# Fitting a nanobody to a charged face of a SHOCT domain protein

The target, a SHOCT domain-containing protein from Actinomycetota, poses a mixed chemical problem. A helix presents a tryptophan amid arginines and lysines, next to strands and loops bearing hydrophobic side chains and aspartates. A binder has to cover the oily surfaces while accommodating the charges. All structures and changes in binding described here are computed, and none is measured.

Target sequence: MGLFNKNPEASNDRREEWSRKKHDKAREKLLKKGVDLDGCLLLDDSIDDGSYEYLLIFQDRVEYISMTVIGRLGKGVEIIPISQISSVSTKKKLGVFEIVQITSSGRVIEFKSDPYNAPKLKSKILELKNATTTETSDSHLPDPSEQLVKLSDLHKAGIITDEEFSAKKAELLKRI

Starting nanobody, the first lead: EVQLVESGGGLVQAGGSLRLSCVASGINVGDDMLAWYRQPPGNERDWVATIFFESIDYADSVKGRFTVSRDNAKNTLYLQMNSLEPEDTATYYCWDELNKIWGQGTLVTVSS

Computed backbone of the complex, before any changes:
Amino acid sequence: MGLFNKNPEASNDRREEWSRKKHDKAREKLLKKGVDLDGCLLLDDSIDDGSYEYLLIFQDRVEYISMTVIGRLGKGVEIIPISQISSVSTKKKLGVFEIVQITSSGRVIEFKSDPYNAPKLKSKILELKNATTTETSDSHLPDPSEQLVKLSDLHKAGIITDEEFSAKKAELLKRI
Amino acid sequence: EVQLVESGGGLVQAGGSLRLSCVASGINVGDDMLAWYRQPPGNERDWVATIFFESIDYADSVKGRFTVSRDNAKNTLYLQMNSLEPEDTATYYCWDELNKIWGQGTLVTVSS
């Protein structure tokens, strides 16, 4: 029969399936390393200069984790409360990459994503920022103690070194 | 088990052409983000081209001379290289973003 239209939604469905498979593999790897993903709403992964990069979005925070191919600390670990994010943007880079930039209190995190996932990451963070702003009656921002527990878990999982853990712990303790 | 096997490299004179193949198993080339990279002797791997569904991007240095295509029935990614220059001499690699897998590479040598 002469059905000739190519359904744009069918093409988006295949891209979504690809993204889902990619993220399922990333979840599997993180869980195998002992990373707690409970409450993770959206994630993405990539590789940059021999390091596996992960951006994890939770209701109240964004987590960035970099690991080497053998599962040790790569470029670093960052945990940023959604309420402290001042902006998020994307910019295209040659090839398959689209950079997600997250700005918080003079810090900038750049996550090397792809053209399909980067807009989704940006939109999700903006959605959460707006929801946080409109819910002012009950602030459930992670306190420094809860962030320290998460940092300790990453250290036990072997994702960060003793030196990185000590540095981030000191940084968090200054905020109390 | 995911594998990528490149072939089609060889020695060619400047101005010539070659077609490289990357035969995939364990993935579908039509559903994945796939790329060509090249590593010139003594240098880092450089990005050449990427295909993701209907989208294809090329590095400026190869745009207009190189063409990426695929054959889903043969599960194969192609790199057609025309107007080759000595600077195109490199080992060419296929890359799969989903599984973070490289092929073994195929050597292209362009003589003046």

Numbering is sequential along each chain, and every replacement is in the nanobody.

## Trial 1

What comes of changing phenylalanine 52 to proline and leucine 98 to serine?

Result: Predicted binding is far weaker, with no reliable pose. In the current lead, Phe52 (CDR2) and Leu98 (CDR3) both touch the target's Trp18, and Leu98 also lies against its Lys21, Lys22 and Lys25. Smaller side chains probably cover less of this helix.

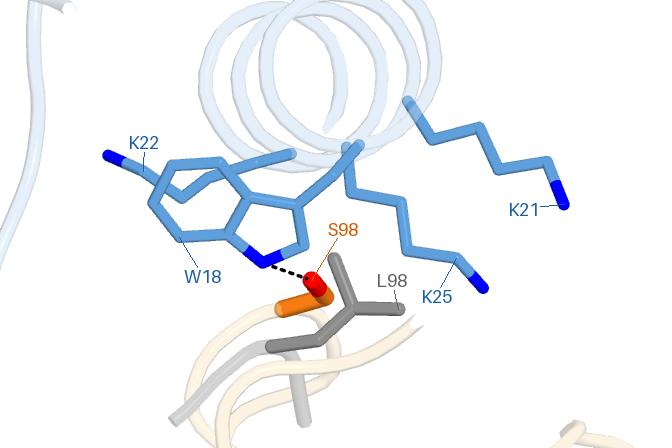
Leucine 98 to serine near target Trp18, Lys21, Lys22 and Lys25, with the old side chain gray, the new orange and target residues blue. These views use one predicted model apiece and draw its polar contacts as dashes; the text counts only contacts that most of the models share.

## Trial 2

What about leucine 98 to tryptophan with asparagine 99 to lysine?

Result: Predicted affinity falls sharply, and placement becomes uncertain. Tryptophan may crowd the leucine's spot, while lysine puts a positive charge where Asn99 hydrogen-bonds to the target's Lys25.

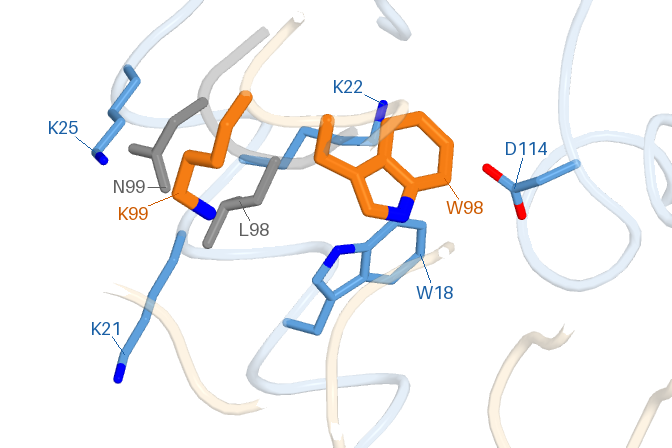
Leucine 98 to tryptophan and asparagine 99 to lysine near target Trp18 and Lys25.

## Trial 3

How do aspartate 31 to phenylalanine and leucine 98 to tyrosine fare?

Result: Computed binding goes down steeply, leaving no trustworthy pose. Phenylalanine cannot make the salt bridge from Asp31 (CDR1) to the target's Arg14, and a flat ring may suit position 98 poorly.

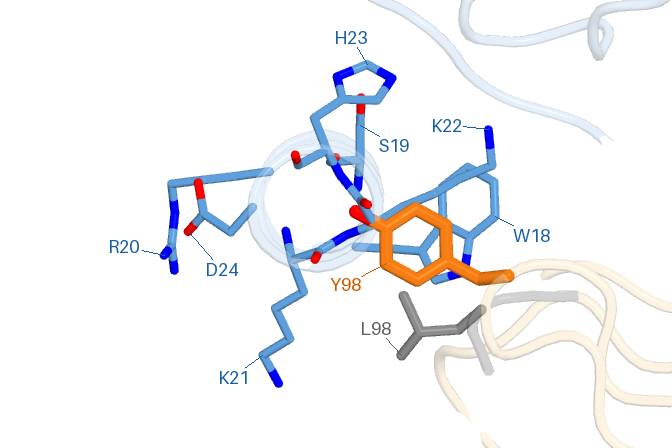
Leucine 98 to tyrosine, overlaid on the lead's pose, near target Trp18, Lys21 and Lys22.

## Trial 4

What follows from phenylalanine 53 to tyrosine, glutamate 54 to valine and leucine 98 to asparagine?

Result: The predicted effect is strongly negative, and the pose is unresolved. In the lead, Phe53 rests on the target's Arg14 and Arg15, while Glu54 bonds to its Ser11 and Arg15. Losing those bonds or the hydrophobic Leu98 could be responsible.

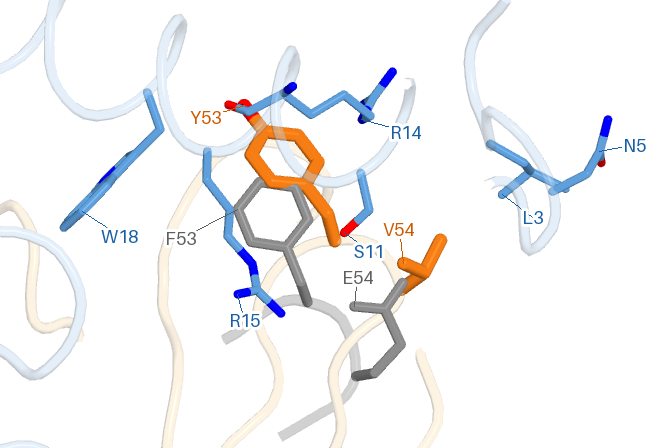
Phenylalanine 53 to tyrosine and glutamate 54 to valine near target Ser11, Arg14 and Arg15.

## Trial 5

What do glycine 30 to valine and glutamate 54 to asparagine do?

Result: Predicted affinity is essentially unchanged, so the lead stays. Gly30's backbone hydrogen bond to target Arg14 and Glu54's bonds give way to glancing contacts, suggesting that these polar links are dispensable.

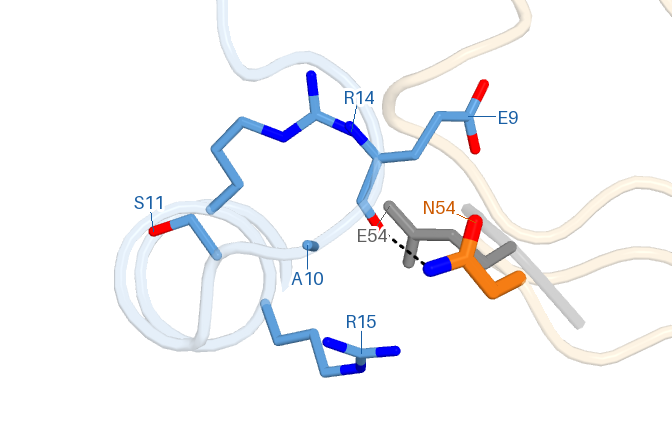
Glutamate 54 to asparagine near target Ser11, Arg14 and Arg15.

## Trial 6

What happens with phenylalanine 53 to glycine and glutamate 97 to valine?

Result: Predicted binding is stronger, and this becomes the current lead. Glu97 lay against the target's Trp18 and Lys22, whereas valine meets its Trp18 and Val96, plausibly a better hydrophobic match. Gly53 makes no lasting contact and Glu54 loses its salt bridge, but the nanobody's Asp32 gains contact with target Trp18, and its Phe52 with target Arg15.

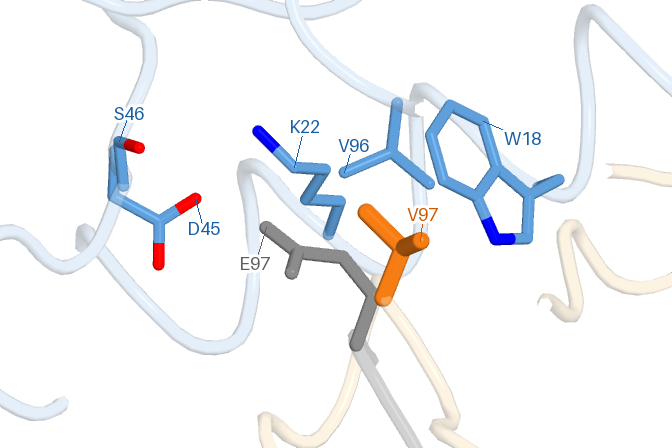
Glutamate 97 to valine near target Trp18, Lys22 and Val96.

## Trial 7

How about aspartate 32 to leucine, glutamate 54 to glutamine and leucine 98 to tyrosine?

Result: Predicted affinity is much lower, without a dependable pose. Glu54 has no stable contact to lose, so suspicion falls on positions 32 and 98, both against the target's Trp18.

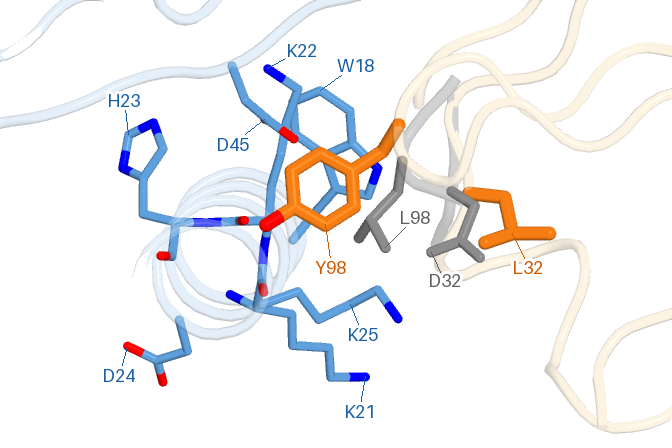
Leucine 98 to tyrosine and aspartate 32 to leucine, overlaid on the lead's pose, near target Trp18 and Lys21.

## Trial 8

What is the effect of phenylalanine 52 to serine with valine 97 to isoleucine?

Result: Computed binding goes far down, and no clear pose emerges. Serine cannot span the target's Arg15, Trp18 and Tyr116 as Phe52 does, which seems more disruptive than one added carbon at 97.

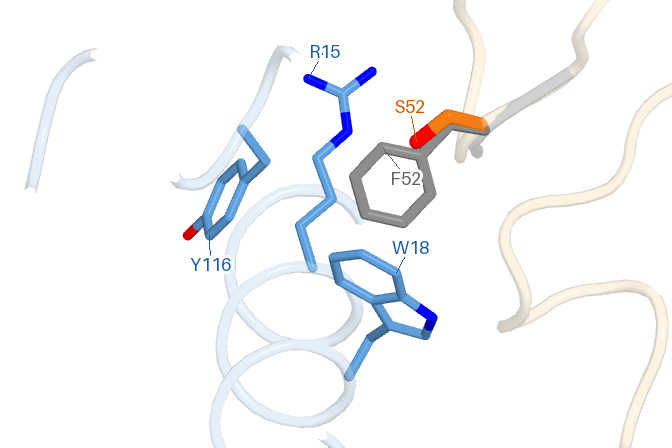
Phenylalanine 52 to serine, overlaid on the lead's pose, near target Arg15, Trp18 and Tyr116.

## Trial 9

Where do aspartate 32 to phenylalanine and lysine 100 to valine take the design?

Result: Predicted binding is much weaker, with placement in doubt. Lys100 (CDR3) forms a salt bridge with the target's Asp45 and lies along its Ser46, Ile47 and Tyr52. Valine lacks both the charge and the reach, though the ring at 32 may share the blame.

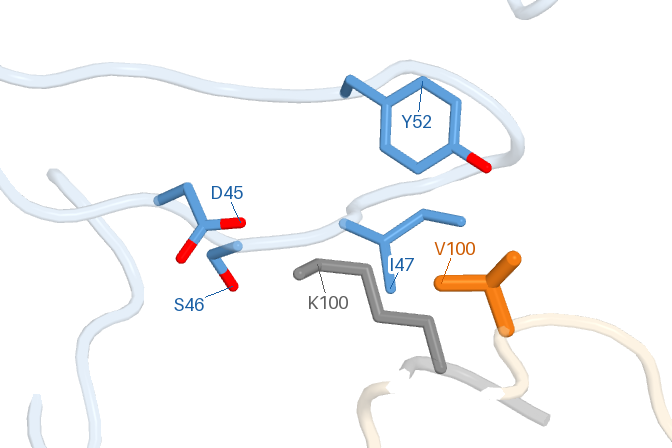
Lysine 100 to valine, overlaid on the lead's pose, near target Asp45, Ile47 and Tyr52.

## Trial 10

What about phenylalanine 52 to alanine and tryptophan 95 to leucine?

Result: Predicted affinity falls a long way, and the pose is unreliable. Two rings go at once, including Trp95 (CDR3), which covers the target's Ile47 and Val96. Smaller residues probably leave gaps.

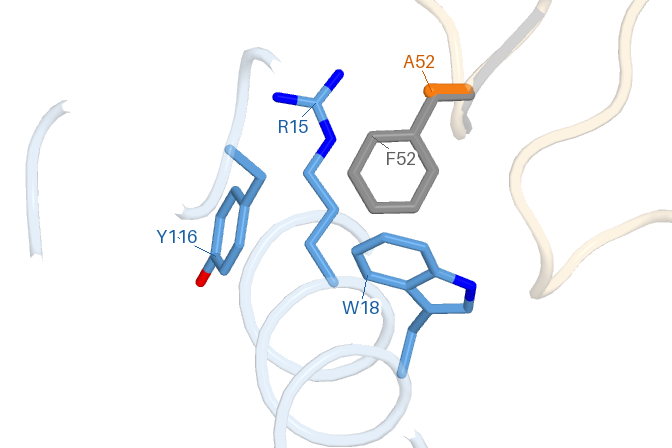
Phenylalanine 52 to alanine, overlaid on the lead's pose, near target Arg15, Trp18 and Tyr116.

## Trial 11

How do glycine 30 to glutamine and phenylalanine 52 to proline compare with the lead?

Result: Predicted affinity is lower. Pro52 makes a backbone hydrogen bond to the target's Tyr116, apparently a poor exchange for the ring's packing. Gln30 finds no steady partner, and Asp31 loses its bridge to target Arg14.

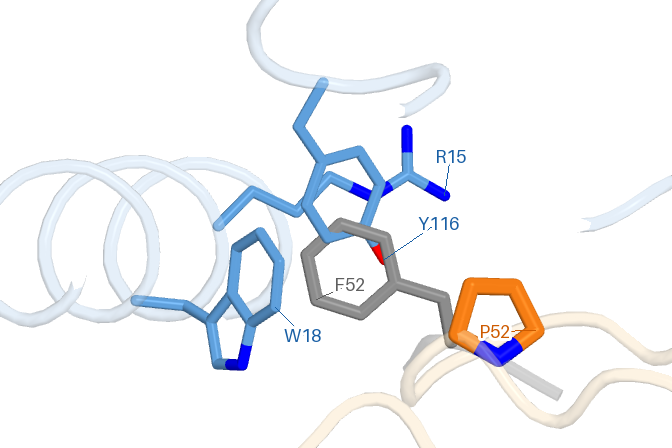
Phenylalanine 52 to proline near target Arg15, Trp18 and Tyr116.

## Trial 12

What comes of glycine 30 to proline, glycine 53 to phenylalanine and serine in place of asparagine 99?

Result: Computed binding goes up, and all three carry forward. The restored Phe53 covers the target's Arg14 and Arg15, and Glu54 regains its bonds to target Ser11 and Arg15. These gains may outweigh the loss of Asn99's hydrogen bond and Asp32's packing. Pro30 has no lasting contact but could stiffen CDR1.

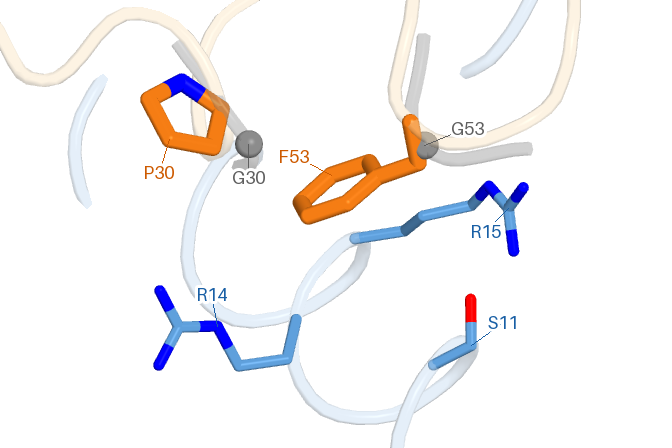
Glycine 53 to phenylalanine and glycine 30 to proline near target Ser11, Arg14 and Arg15.

## Trial 13

What do aspartate 31 to arginine and aspartate 32 to isoleucine do?

Result: The predicted effect is heavily negative, with no credible pose. Asp32 only grazes the target's Trp18, so the likelier cause is at 31, where a salt bridge to target Arg14 becomes a pairing of like charges.

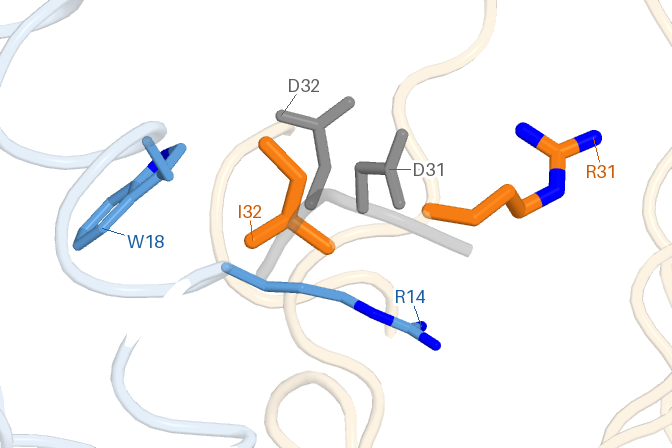
Aspartate 31 to arginine and aspartate 32 to isoleucine near target Arg14 and Trp18.

## Trial 14

How do phenylalanine 52 to leucine and serine 55 to threonine fare?

Result: Predicted binding is far weaker. Leu52 keeps the target's Trp18 and Tyr116 but misses its Arg15, and Thr55 meets its Gly95 and Val96. Glu54 loses its salt bridge and Met33 leaves target Asp114 and Pro115. New polar bonds from Pro30 and Asp32 apparently cannot offset this rearrangement.

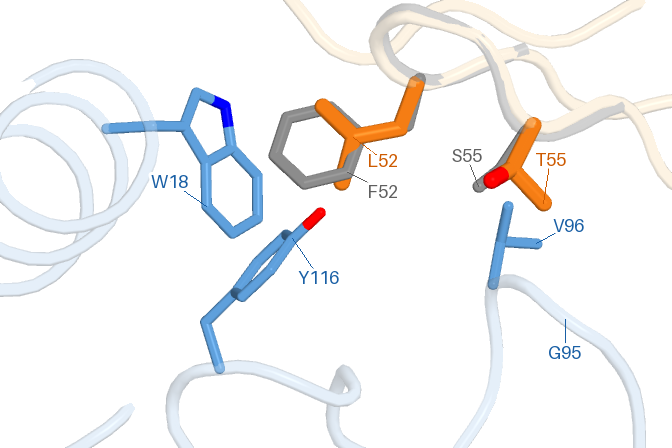
Phenylalanine 52 to leucine and serine 55 to threonine, with the old binder overlaid on the new pose, near target Trp18, Val96 and Tyr116.

## Trial 15

What follows from aspartate 32 to asparagine and serine 55 to leucine?

Result: Computed binding goes down. Asn32 still only brushes the target's Trp18, Leu55 adds packing on its Arg15, and Trp95 loses touch with its Val96. These contacts do not clearly explain the decline.

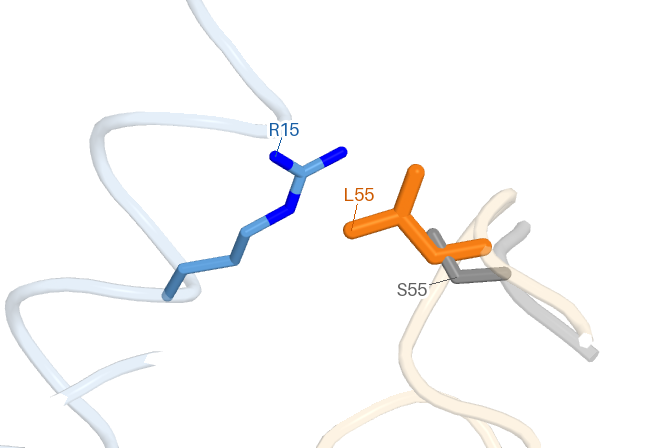
Serine 55 to leucine beside target Arg15.

## Trial 16

What happens with aspartate 32 to tyrosine and serine 99 to asparagine?

Result: Predicted affinity rises, giving a new lead. Tyr32 turns a glancing touch on the target's Trp18 into packing, and Asn99 recovers the hydrogen bond to its Lys25. Either could account for the gain, which comes despite lost contacts from Glu54, Trp95 and Leu98 to target Ser11, Val96 and Lys25, respectively.

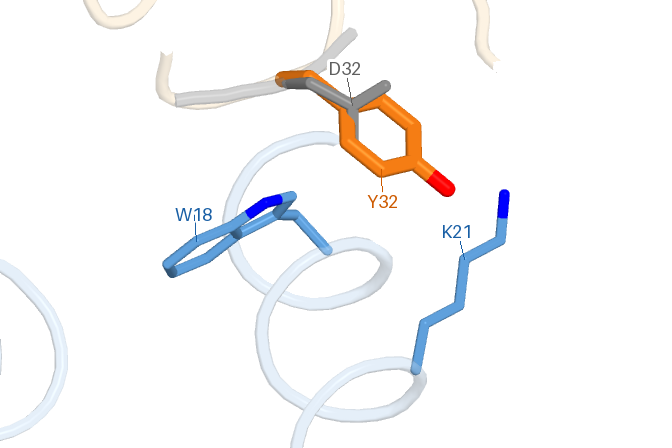
Aspartate 32 to tyrosine near target Trp18 and Lys21.

## Trial 17

What about tyrosine 32 to asparagine, phenylalanine 53 to arginine and leucine 98 to phenylalanine?

Result: Predicted affinity is far lower, and the pose is uncertain. Two residues touching the target's Trp18 change together, and Arg53 brings a positive charge toward its Arg14 and Arg15, which may repel it.

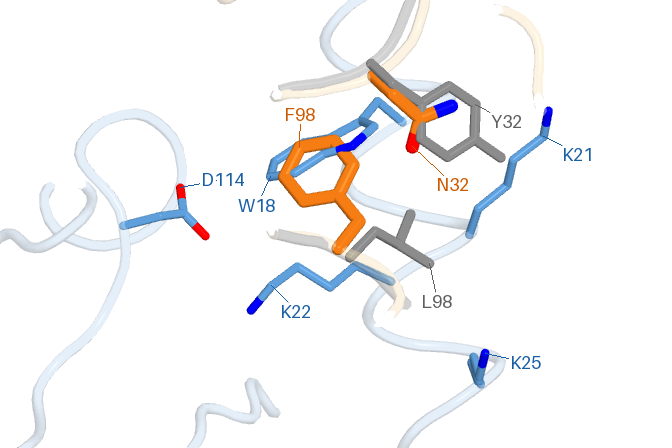
Leucine 98 to phenylalanine and tyrosine 32 to asparagine, overlaid on the lead's pose, near target Trp18, Lys21 and Lys22.

## What this target wants from a binder

The best design comes from trial 16, with a confidently modelled interface and far stronger predicted binding than the start. Its net replacements are glycine 30 to proline, aspartate 32 to tyrosine and glutamate 97 to valine.

Final sequence: EVQLVESGGGLVQAGGSLRLSCVASGINVPDYMLAWYRQPPGNERDWVATIFFESIDYADSVKGRFTVSRDNAKNTLYLQMNSLEPEDTATYYCWDVLNKIWGQGTLVTVSS

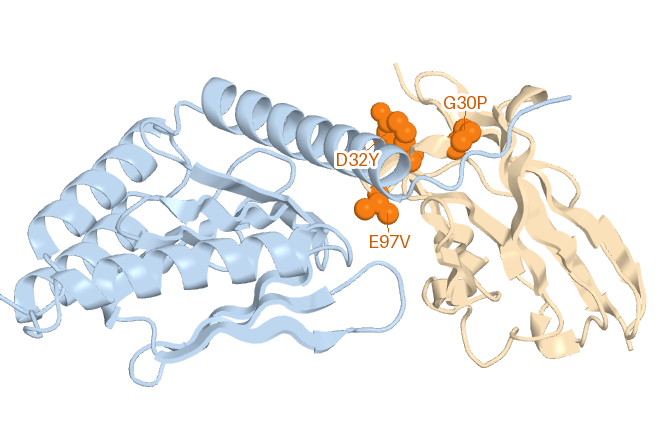
The final complex, target pale blue and nanobody pale orange, with side chains that differ from the start as orange spheres.

Since replacements always come in groups, each position's role is inferred. The predictions favor surrounding the target's Trp18 with aromatic rings at nanobody positions 32 and 52 and aliphatic side chains at Met33, Val97 and Leu98. The nanobody's Trp47, Thr50 and Trp95 cover the target's Leu94, Val96 and Ile47.

For the charged residues, the predictions favor Asp31 opposite target Arg14, Lys100 opposite target Asp45, and Phe53 across the two target arginines. The polar bonds of Glu54 and Asn99 appear more negotiable.

They argue against replacing Phe52 or Leu98, since every variant that does so has weaker predicted binding. They also disfavor shortening Trp95 or Lys100, and placing positive charges at 31, 53 or 99, facing the target's basic helix.